The target is the J domain of the co-chaperone protein HscB homolog from Burkholderia mallei.

Target sequence: SHFDLFHLPARFALDEPTLDAAYRAVQSQVHPDRFAAAGDAQKRIAMQWATRANEAYQTLRDPLKRATYLLHL

Starting nanobody, numbered sequentially along the chain: EVQLVESGGGLVQAGGSLRLFCAASGFTSDDYATAWLRQAPGKRREWVATIDSRGRILYADSVKDRFTISRDNAKNTVSLQMNSLKPEDTAIYFCARTDKYRDYGRRKYNQYWGQGTQVTVSS

Structure prediction before any mutation:
Amino acid sequence: SHFDLFHLPARFALDEPTLDAAYRAVQSQVHPDRFAAAGDAQKRIAMQWATRANEAYQTLRDPLKRATYLLHL
Amino acid sequence: EVQLVESGGGLVQAGGSLRLFCAASGFTSDDYATAWLRQAPGKRREWVATIDSRGRILYADSVKDRFTISRDNAKNTVSLQMNSLKPEDTAIYFCARTDKYRDYGRRKYNQYWGQGTQVTVSS
């Protein structure tokens, strides 16, 4: 789940600075620029994780999207 | 054209009750959630409760056991029954709707907001 990606409990209450920090940590590890010299397969995997991290962050940072996401889990 | 219209706000004594209504019109999605949020003077907008199109419900801890969200499909309305009101519940209450859809396989959300209705709880 989006919560699992950031190591957060699956609940509505969350600390926004904690979410922001978790997002930055994930992004720094999987950002495509860190794999510029890597092979195509490695670059593709990094891009997939970067996309997933951004989607999860945009969903959880918005209270309405977060609540809707929780209800549909 | 889509529209959300809140009603039912007003002035009430502490310990009293109010029922808010959110009328929806012009929407075509069957995969959605409707929420109530509130904004007290000088504070950030706070989520209160959500009900989805399948009838699943979630409440903020601060209103659990005092507020009840419900949906009337025949009238295309969502209501918020607010009991045991406290002065701290004083706020502009907004109805908001999140329609879920897919765009190129990705999960996407459209959000719509009403204009808000004032609730004032006097001590």

Every structure and outcome here comes from computational prediction, and none reflects a measured affinity.

## Step 1: T98V

Thr98, in the binder's CDR3, rests against target Thr68. In terms of binding, T98V presumably makes the nanobody superior to the starting design, so this variant becomes the parent, the design on which further edits are made.

Val98 contacts target Leu64, and trading a hydroxyl for a methyl likely suits that nonpolar neighbour. Elsewhere, binder Arg56 gains a hydrogen bond to target His72, binder Lys100 meets target Thr68, and binder Arg107 forms a salt bridge with target Glu55.

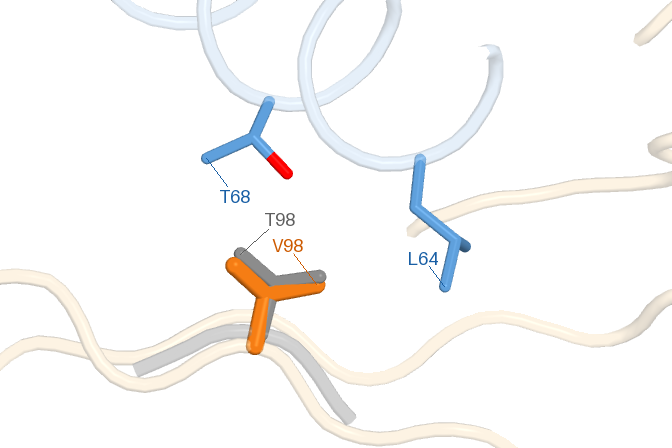
T98V beside target Leu64 and Thr68, with the old side chain in gray, the new one in orange and target residues in blue. Dashes in these pictures mark polar contacts in a single prediction; the description keeps to bonds found in a majority of the models.

## Step 2: R107I

This edit replaces the CDR3 arginine that pairs with target Glu55. Per the model, R107I probably leaves recognition intact, and the parent stays.

Ile107 only grazes Glu55. Binder Lys100 loses target Thr68 and His72, while binder Leu58 picks up target Leu71. The salt bridge seems dispensable, perhaps because water competes for those charges.

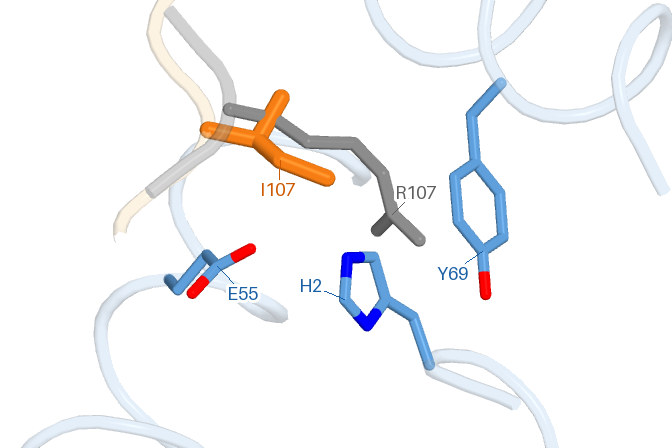
R107I with target His2, Glu55 and Tyr69.

## Step 3: I57D

Ile57 in CDR2 makes only glancing contact with target Leu71. With I57D in place, predicted binding stays level, and the edit is not kept.

Asp57 is just as peripheral, which may explain why a charge is tolerated here.

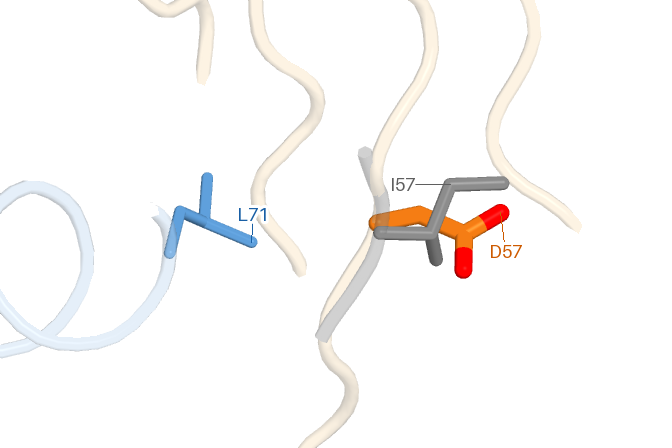
I57D near target Leu71.

## Step 4: Q111H

Gln111 in CDR3 hydrogen-bonds to target Asp62 and lies against target Leu64. As a binder, the Q111H variant is predicted to be far inferior to the parent and is dropped.

No reliable pose emerges, so its contacts are unknown. A rigid imidazole may be unable to reproduce the hydrogen bond made by glutamine's more flexible side chain.

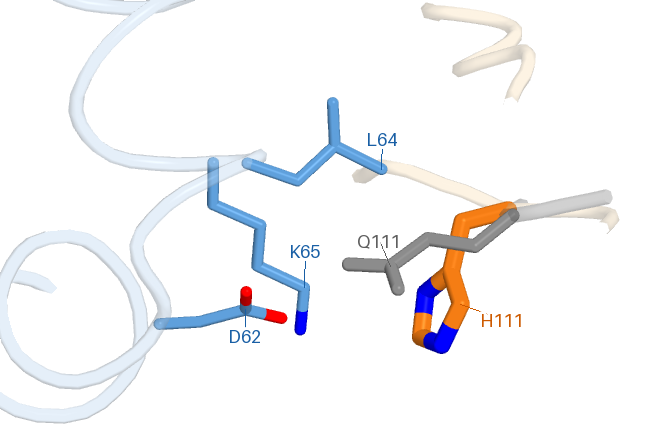
Q111H with target Asp62, Leu64 and Lys65.

## Step 5: R106Q

Arg106 in CDR3 brushes target Thr51 and Glu55. The model suggests that R106Q leaves recognition about where it was, so the parent stands.

Gln106 contacts both residues and hydrogen-bonds to the backbone of Thr51. The new bond may only repay the cost of stripping water from the polar groups.

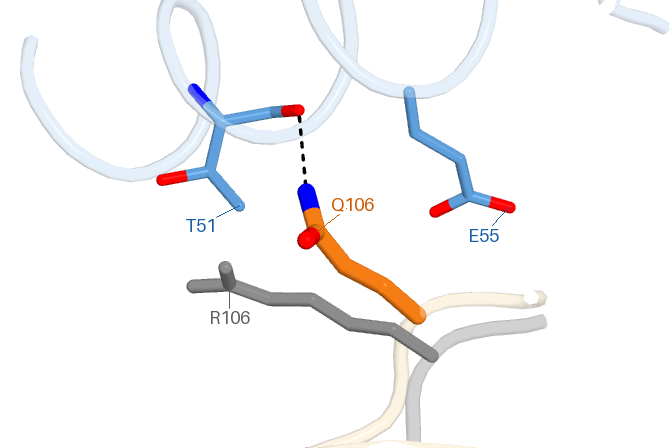
R106Q beside target Thr51 and Glu55.

## Step 6: Y109D

In the parent, Tyr109 of CDR3 lies across target Thr59, Lys65 and Thr68. With Y109D in place, predicted binding falls, and the edit is discarded.

Asp109 holds no stable contact with the target. Binder Lys100 also loses target Thr68, and binder Arg107 loses its salt bridge. A negative charge near Lys65 apparently cannot replace the ring's broad packing surface.

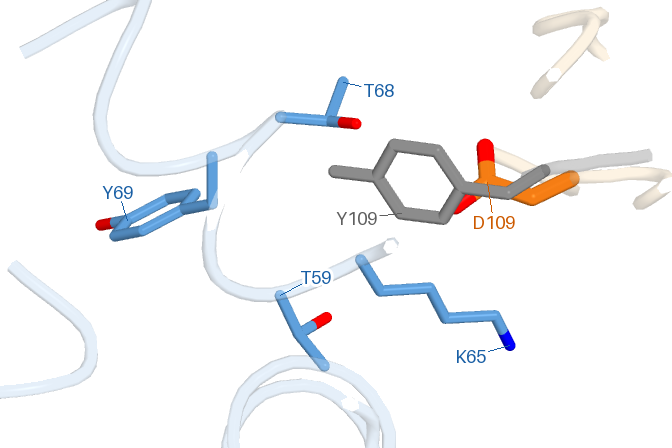
Y109D with target Thr59, Lys65, Thr68 and Tyr69.

## Step 7: A96Y

Ala96, at the base of CDR3, touches target Leu64. For binding, A96Y is expected to be far inferior to the parent, which is retained.

The model cannot place this variant with confidence. In the parent, binder Leu37, Val98 and Trp113 also gather around Leu64, so there is probably no room for a tyrosine.

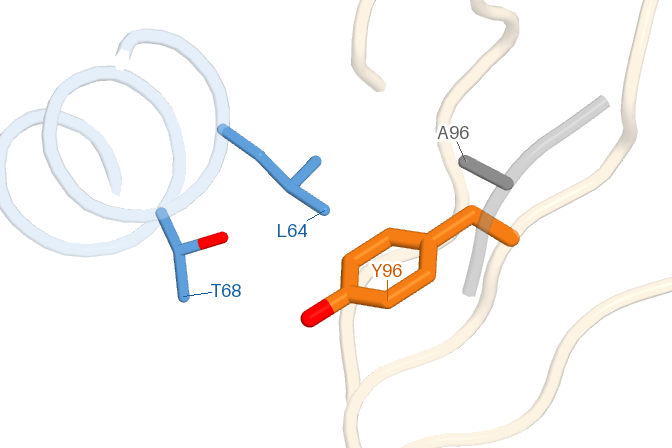
A96Y with target Leu64 and Thr68.

## Step 8: R56T

Arg56 in CDR2 leans on target Leu71 and His72, hydrogen-bonding to His72 and to the Leu71 backbone. Per the model, R56T probably preserves recognition, and the parent is unchanged.

Thr56 keeps only the packing against Leu71, while binder Val98 gains target Thr68. Either the hydrogen bonds are worth little or the new contact offsets their loss.

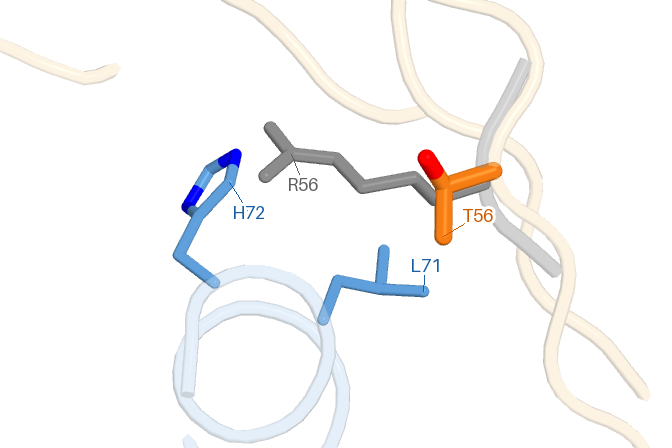
R56T beside target Leu71 and His72.

## Step 9: L58I/V98Y

Leu58 in CDR2 contacts target Leu70, and Val98 in CDR3 contacts target Leu64. With L58I/V98Y in place, predicted binding falls sharply, and neither edit is kept.

The pose is too uncertain to read. Crowding by Tyr98 is plausible, but isoleucine's different branching could also matter, and the two effects cannot be separated.

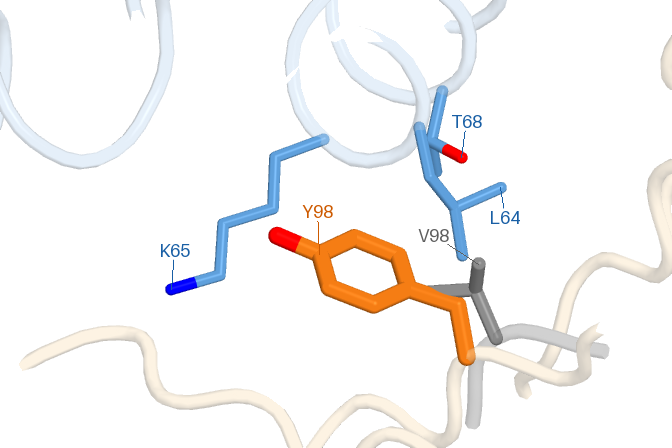
V98Y with target Leu64, Lys65 and Thr68.

## Step 10: L58S

Here binder Leu58, which sits against target Leu70, changes alone. In terms of predicted binding, L58S makes the nanobody far inferior to the parent and is set aside.

There is no dependable pose. Serine is likely too small and polar to cover this leucine-rich part of the target.

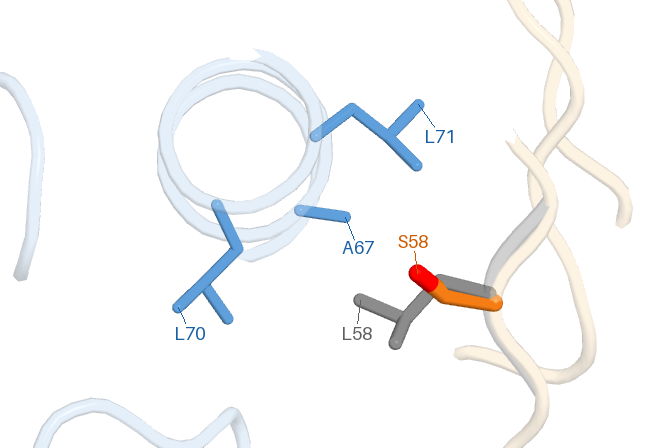
L58S laid onto the parent's pose, with target Ala67, Leu70 and Leu71.

## Step 11: D52T/Q111K

Asp52 in CDR2 touches target Leu71 and hydrogen-bonds to target His72. Binder Gln111 bonds to target Asp62 and touches Leu64. Per the model, D52T/Q111K probably enhances recognition, and this variant becomes the parent.

Thr52 packs against Leu71 and His72, while Lys111 forms a salt bridge with Asp62 and lies along target Leu64 and Lys65. Binder Asp31 gains a hydrogen bond to His72 as binder Arg56 lets go of it. Binder Ala33 meets target Thr68, and binder Leu58 shifts from target Leu70 to Leu71.

Removing a charge beside a leucine and pairing one with Asp62 could both help, but neither edit is tested alone.

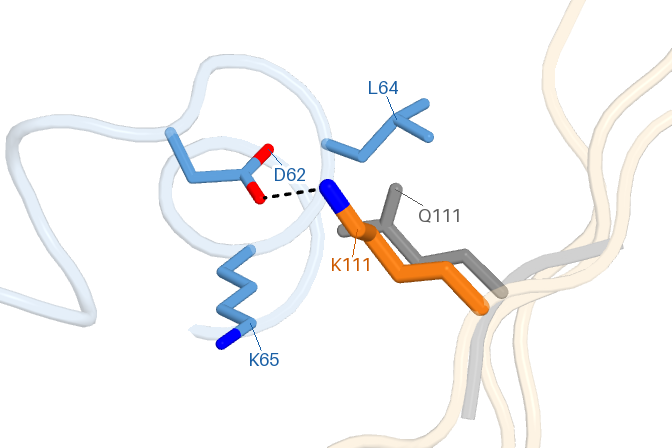
Q111K with target Asp62, Leu64 and Lys65.

## Step 12: A35K/Y109V

Ala35 in CDR1 only just reaches target Leu64, while binder Tyr109 covers target Thr59, Lys65 and Thr68. With A35K/Y109V in place, computed binding drops steeply, so the parent stays.

The model finds no convincing arrangement for the complex. A charge forced next to Leu64, the loss of the aromatic ring, or both could be responsible.

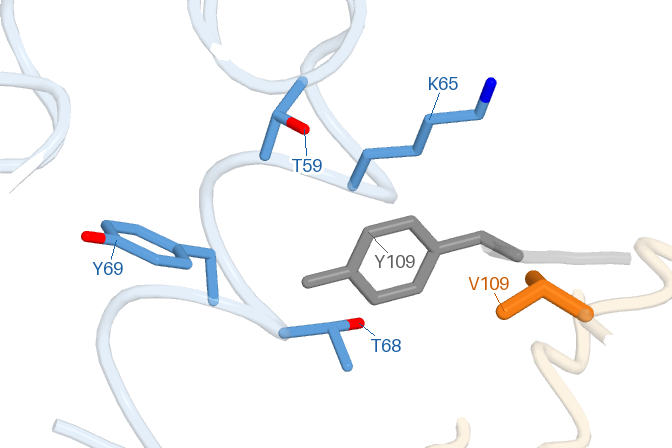
Y109V laid onto the parent's pose, with target Thr59, Lys65, Thr68 and Tyr69.

## Step 13: I57T

Binder Ile57 still skims target Leu71. In binding terms, I57T is predicted to be on par with the parent, and it is not carried forward.

Thr57 makes equally little contact. Together with I57D, this suggests that the side chain contributes little to the interface.

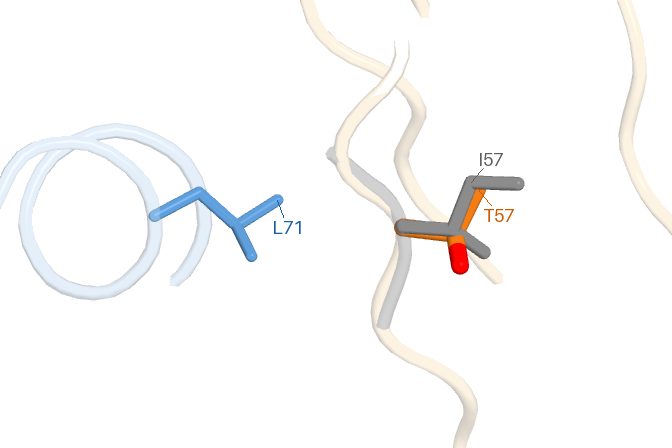
I57T near target Leu71.

## Step 14: A35M/R106H

Binder Ala35 has marginal contact with target Leu64, as does binder Arg106 with target Thr51 and Glu55. Per the model, A35M/R106H probably impairs recognition severely, and the pair is dropped.

Met35 now presses on Leu64, His106 stays peripheral, and binder Lys111 loses target Lys65. Since position 106 tolerates glutamine, bulk at 35 is the likelier cause, though no variant isolates it.

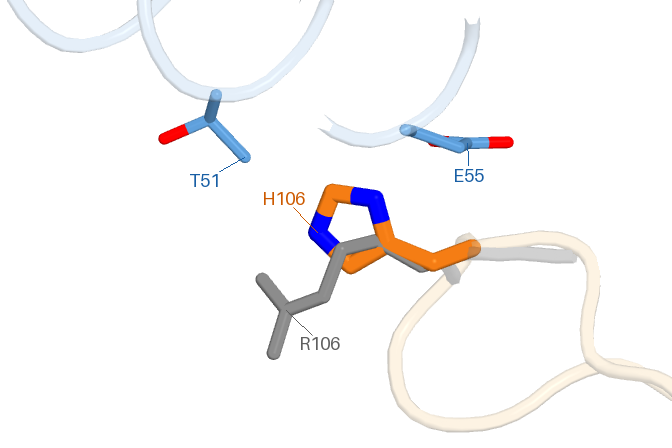
R106H beside target Thr51 and Glu55.

## Step 15: Y109A

This edit removes the binder ring that spans target Thr59, Lys65 and Thr68. With Y109A in place, predicted binding falls a long way, and the parent is kept.

Ala109 hardly reaches Lys65, and binder Leu37 loses target Leu64. As with aspartate, a short side chain seems unable to supply the packing that tyrosine provides.

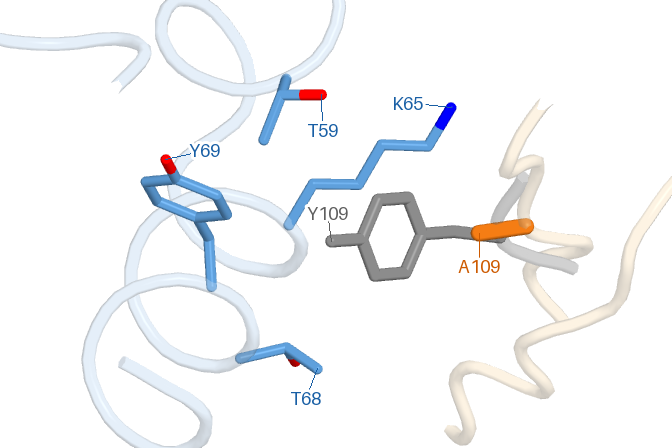
Y109A with target Thr59, Lys65, Thr68 and Tyr69.

## Step 16: R107I

In the current parent, Arg107 rests on target Tyr69. For binding, R107I is again expected to be on par with the parent and is not adopted.

Ile107 only brushes target Glu55, and binder Tyr109 loses target Thr59. A neutral result in two backgrounds suggests that the arginine is not essential.

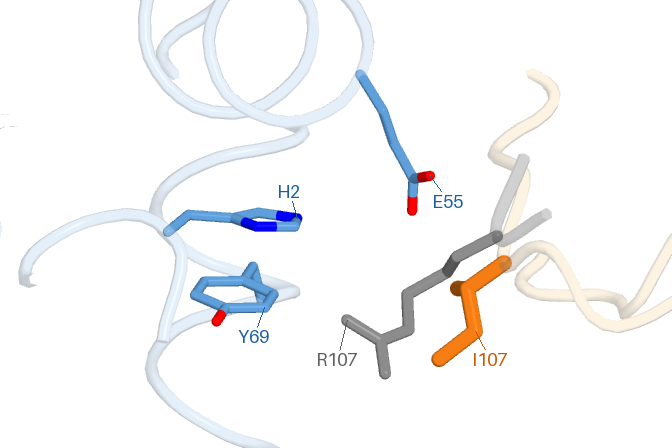
R107I with target His2, Glu55 and Tyr69.

## Step 17: K100R

Lys100 in CDR3 contacts target His72. Per the model, K100R probably enhances recognition, and the edit is kept.

Arg100 reaches both target Thr68 and His72. Binder Leu58 gains target Ala67, while binder Asp31 loses its hydrogen bond to His72. The flat guanidinium group likely offers more packing surface for the same charge.

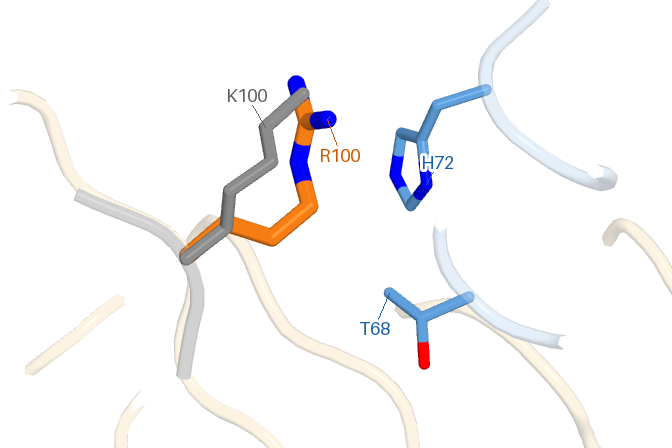
K100R beside target Thr68 and His72.

## What the predictions favor

The best design overall carries D52T/T98V/K100R/Q111K. It is predicted to bind far better than the start, with a confidently modelled interface.

Final sequence: EVQLVESGGGLVQAGGSLRLFCAASGFTSDDYATAWLRQAPGKRREWVATITSRGRILYADSVKDRFTISRDNAKNTVSLQMNSLKPEDTAIYFCARVDRYRDYGRRKYNKYWGQGTQVTVSS

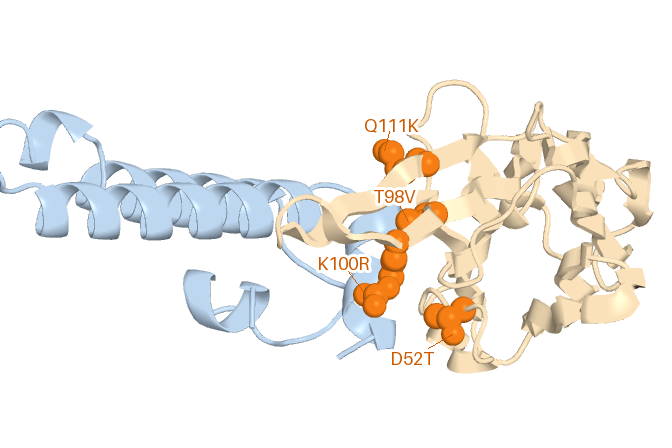
The final complex, with the target in pale blue, the binder in pale orange and side chains that differ from the start as orange spheres.

The predictions favor close, largely nonpolar packing around two target leucines. Leu64 is surrounded by binder Leu37, Ala96, Val98 and Trp113, with small side chains preferred at 96 and probably at 35 and 98. Leu71 is covered by binder Thr50, Thr52, Arg56 and Leu58, and position 58 appears to need a sizeable hydrophobic residue.

Around these patches, the model favors a tyrosine at binder 109 across target Thr59, Lys65 and Thr68, and an arginine at binder 100 over Thr68 and His72. Binder position 111 seems to suit a flexible hydrogen-bond donor facing target Asp62, which is lysine in the best design. In the framework, Trp47 meets target Phe12 and Ala67, and Arg44 pairs with target Glu16, though neither is varied here.

Binder positions 56, 57, 106 and 107 each accept single edits with little predicted change, even when polar contacts come or go. The predictions argue against bulk near target Leu64, a small polar residue at binder 58, histidine at 111 and losing the ring at 109.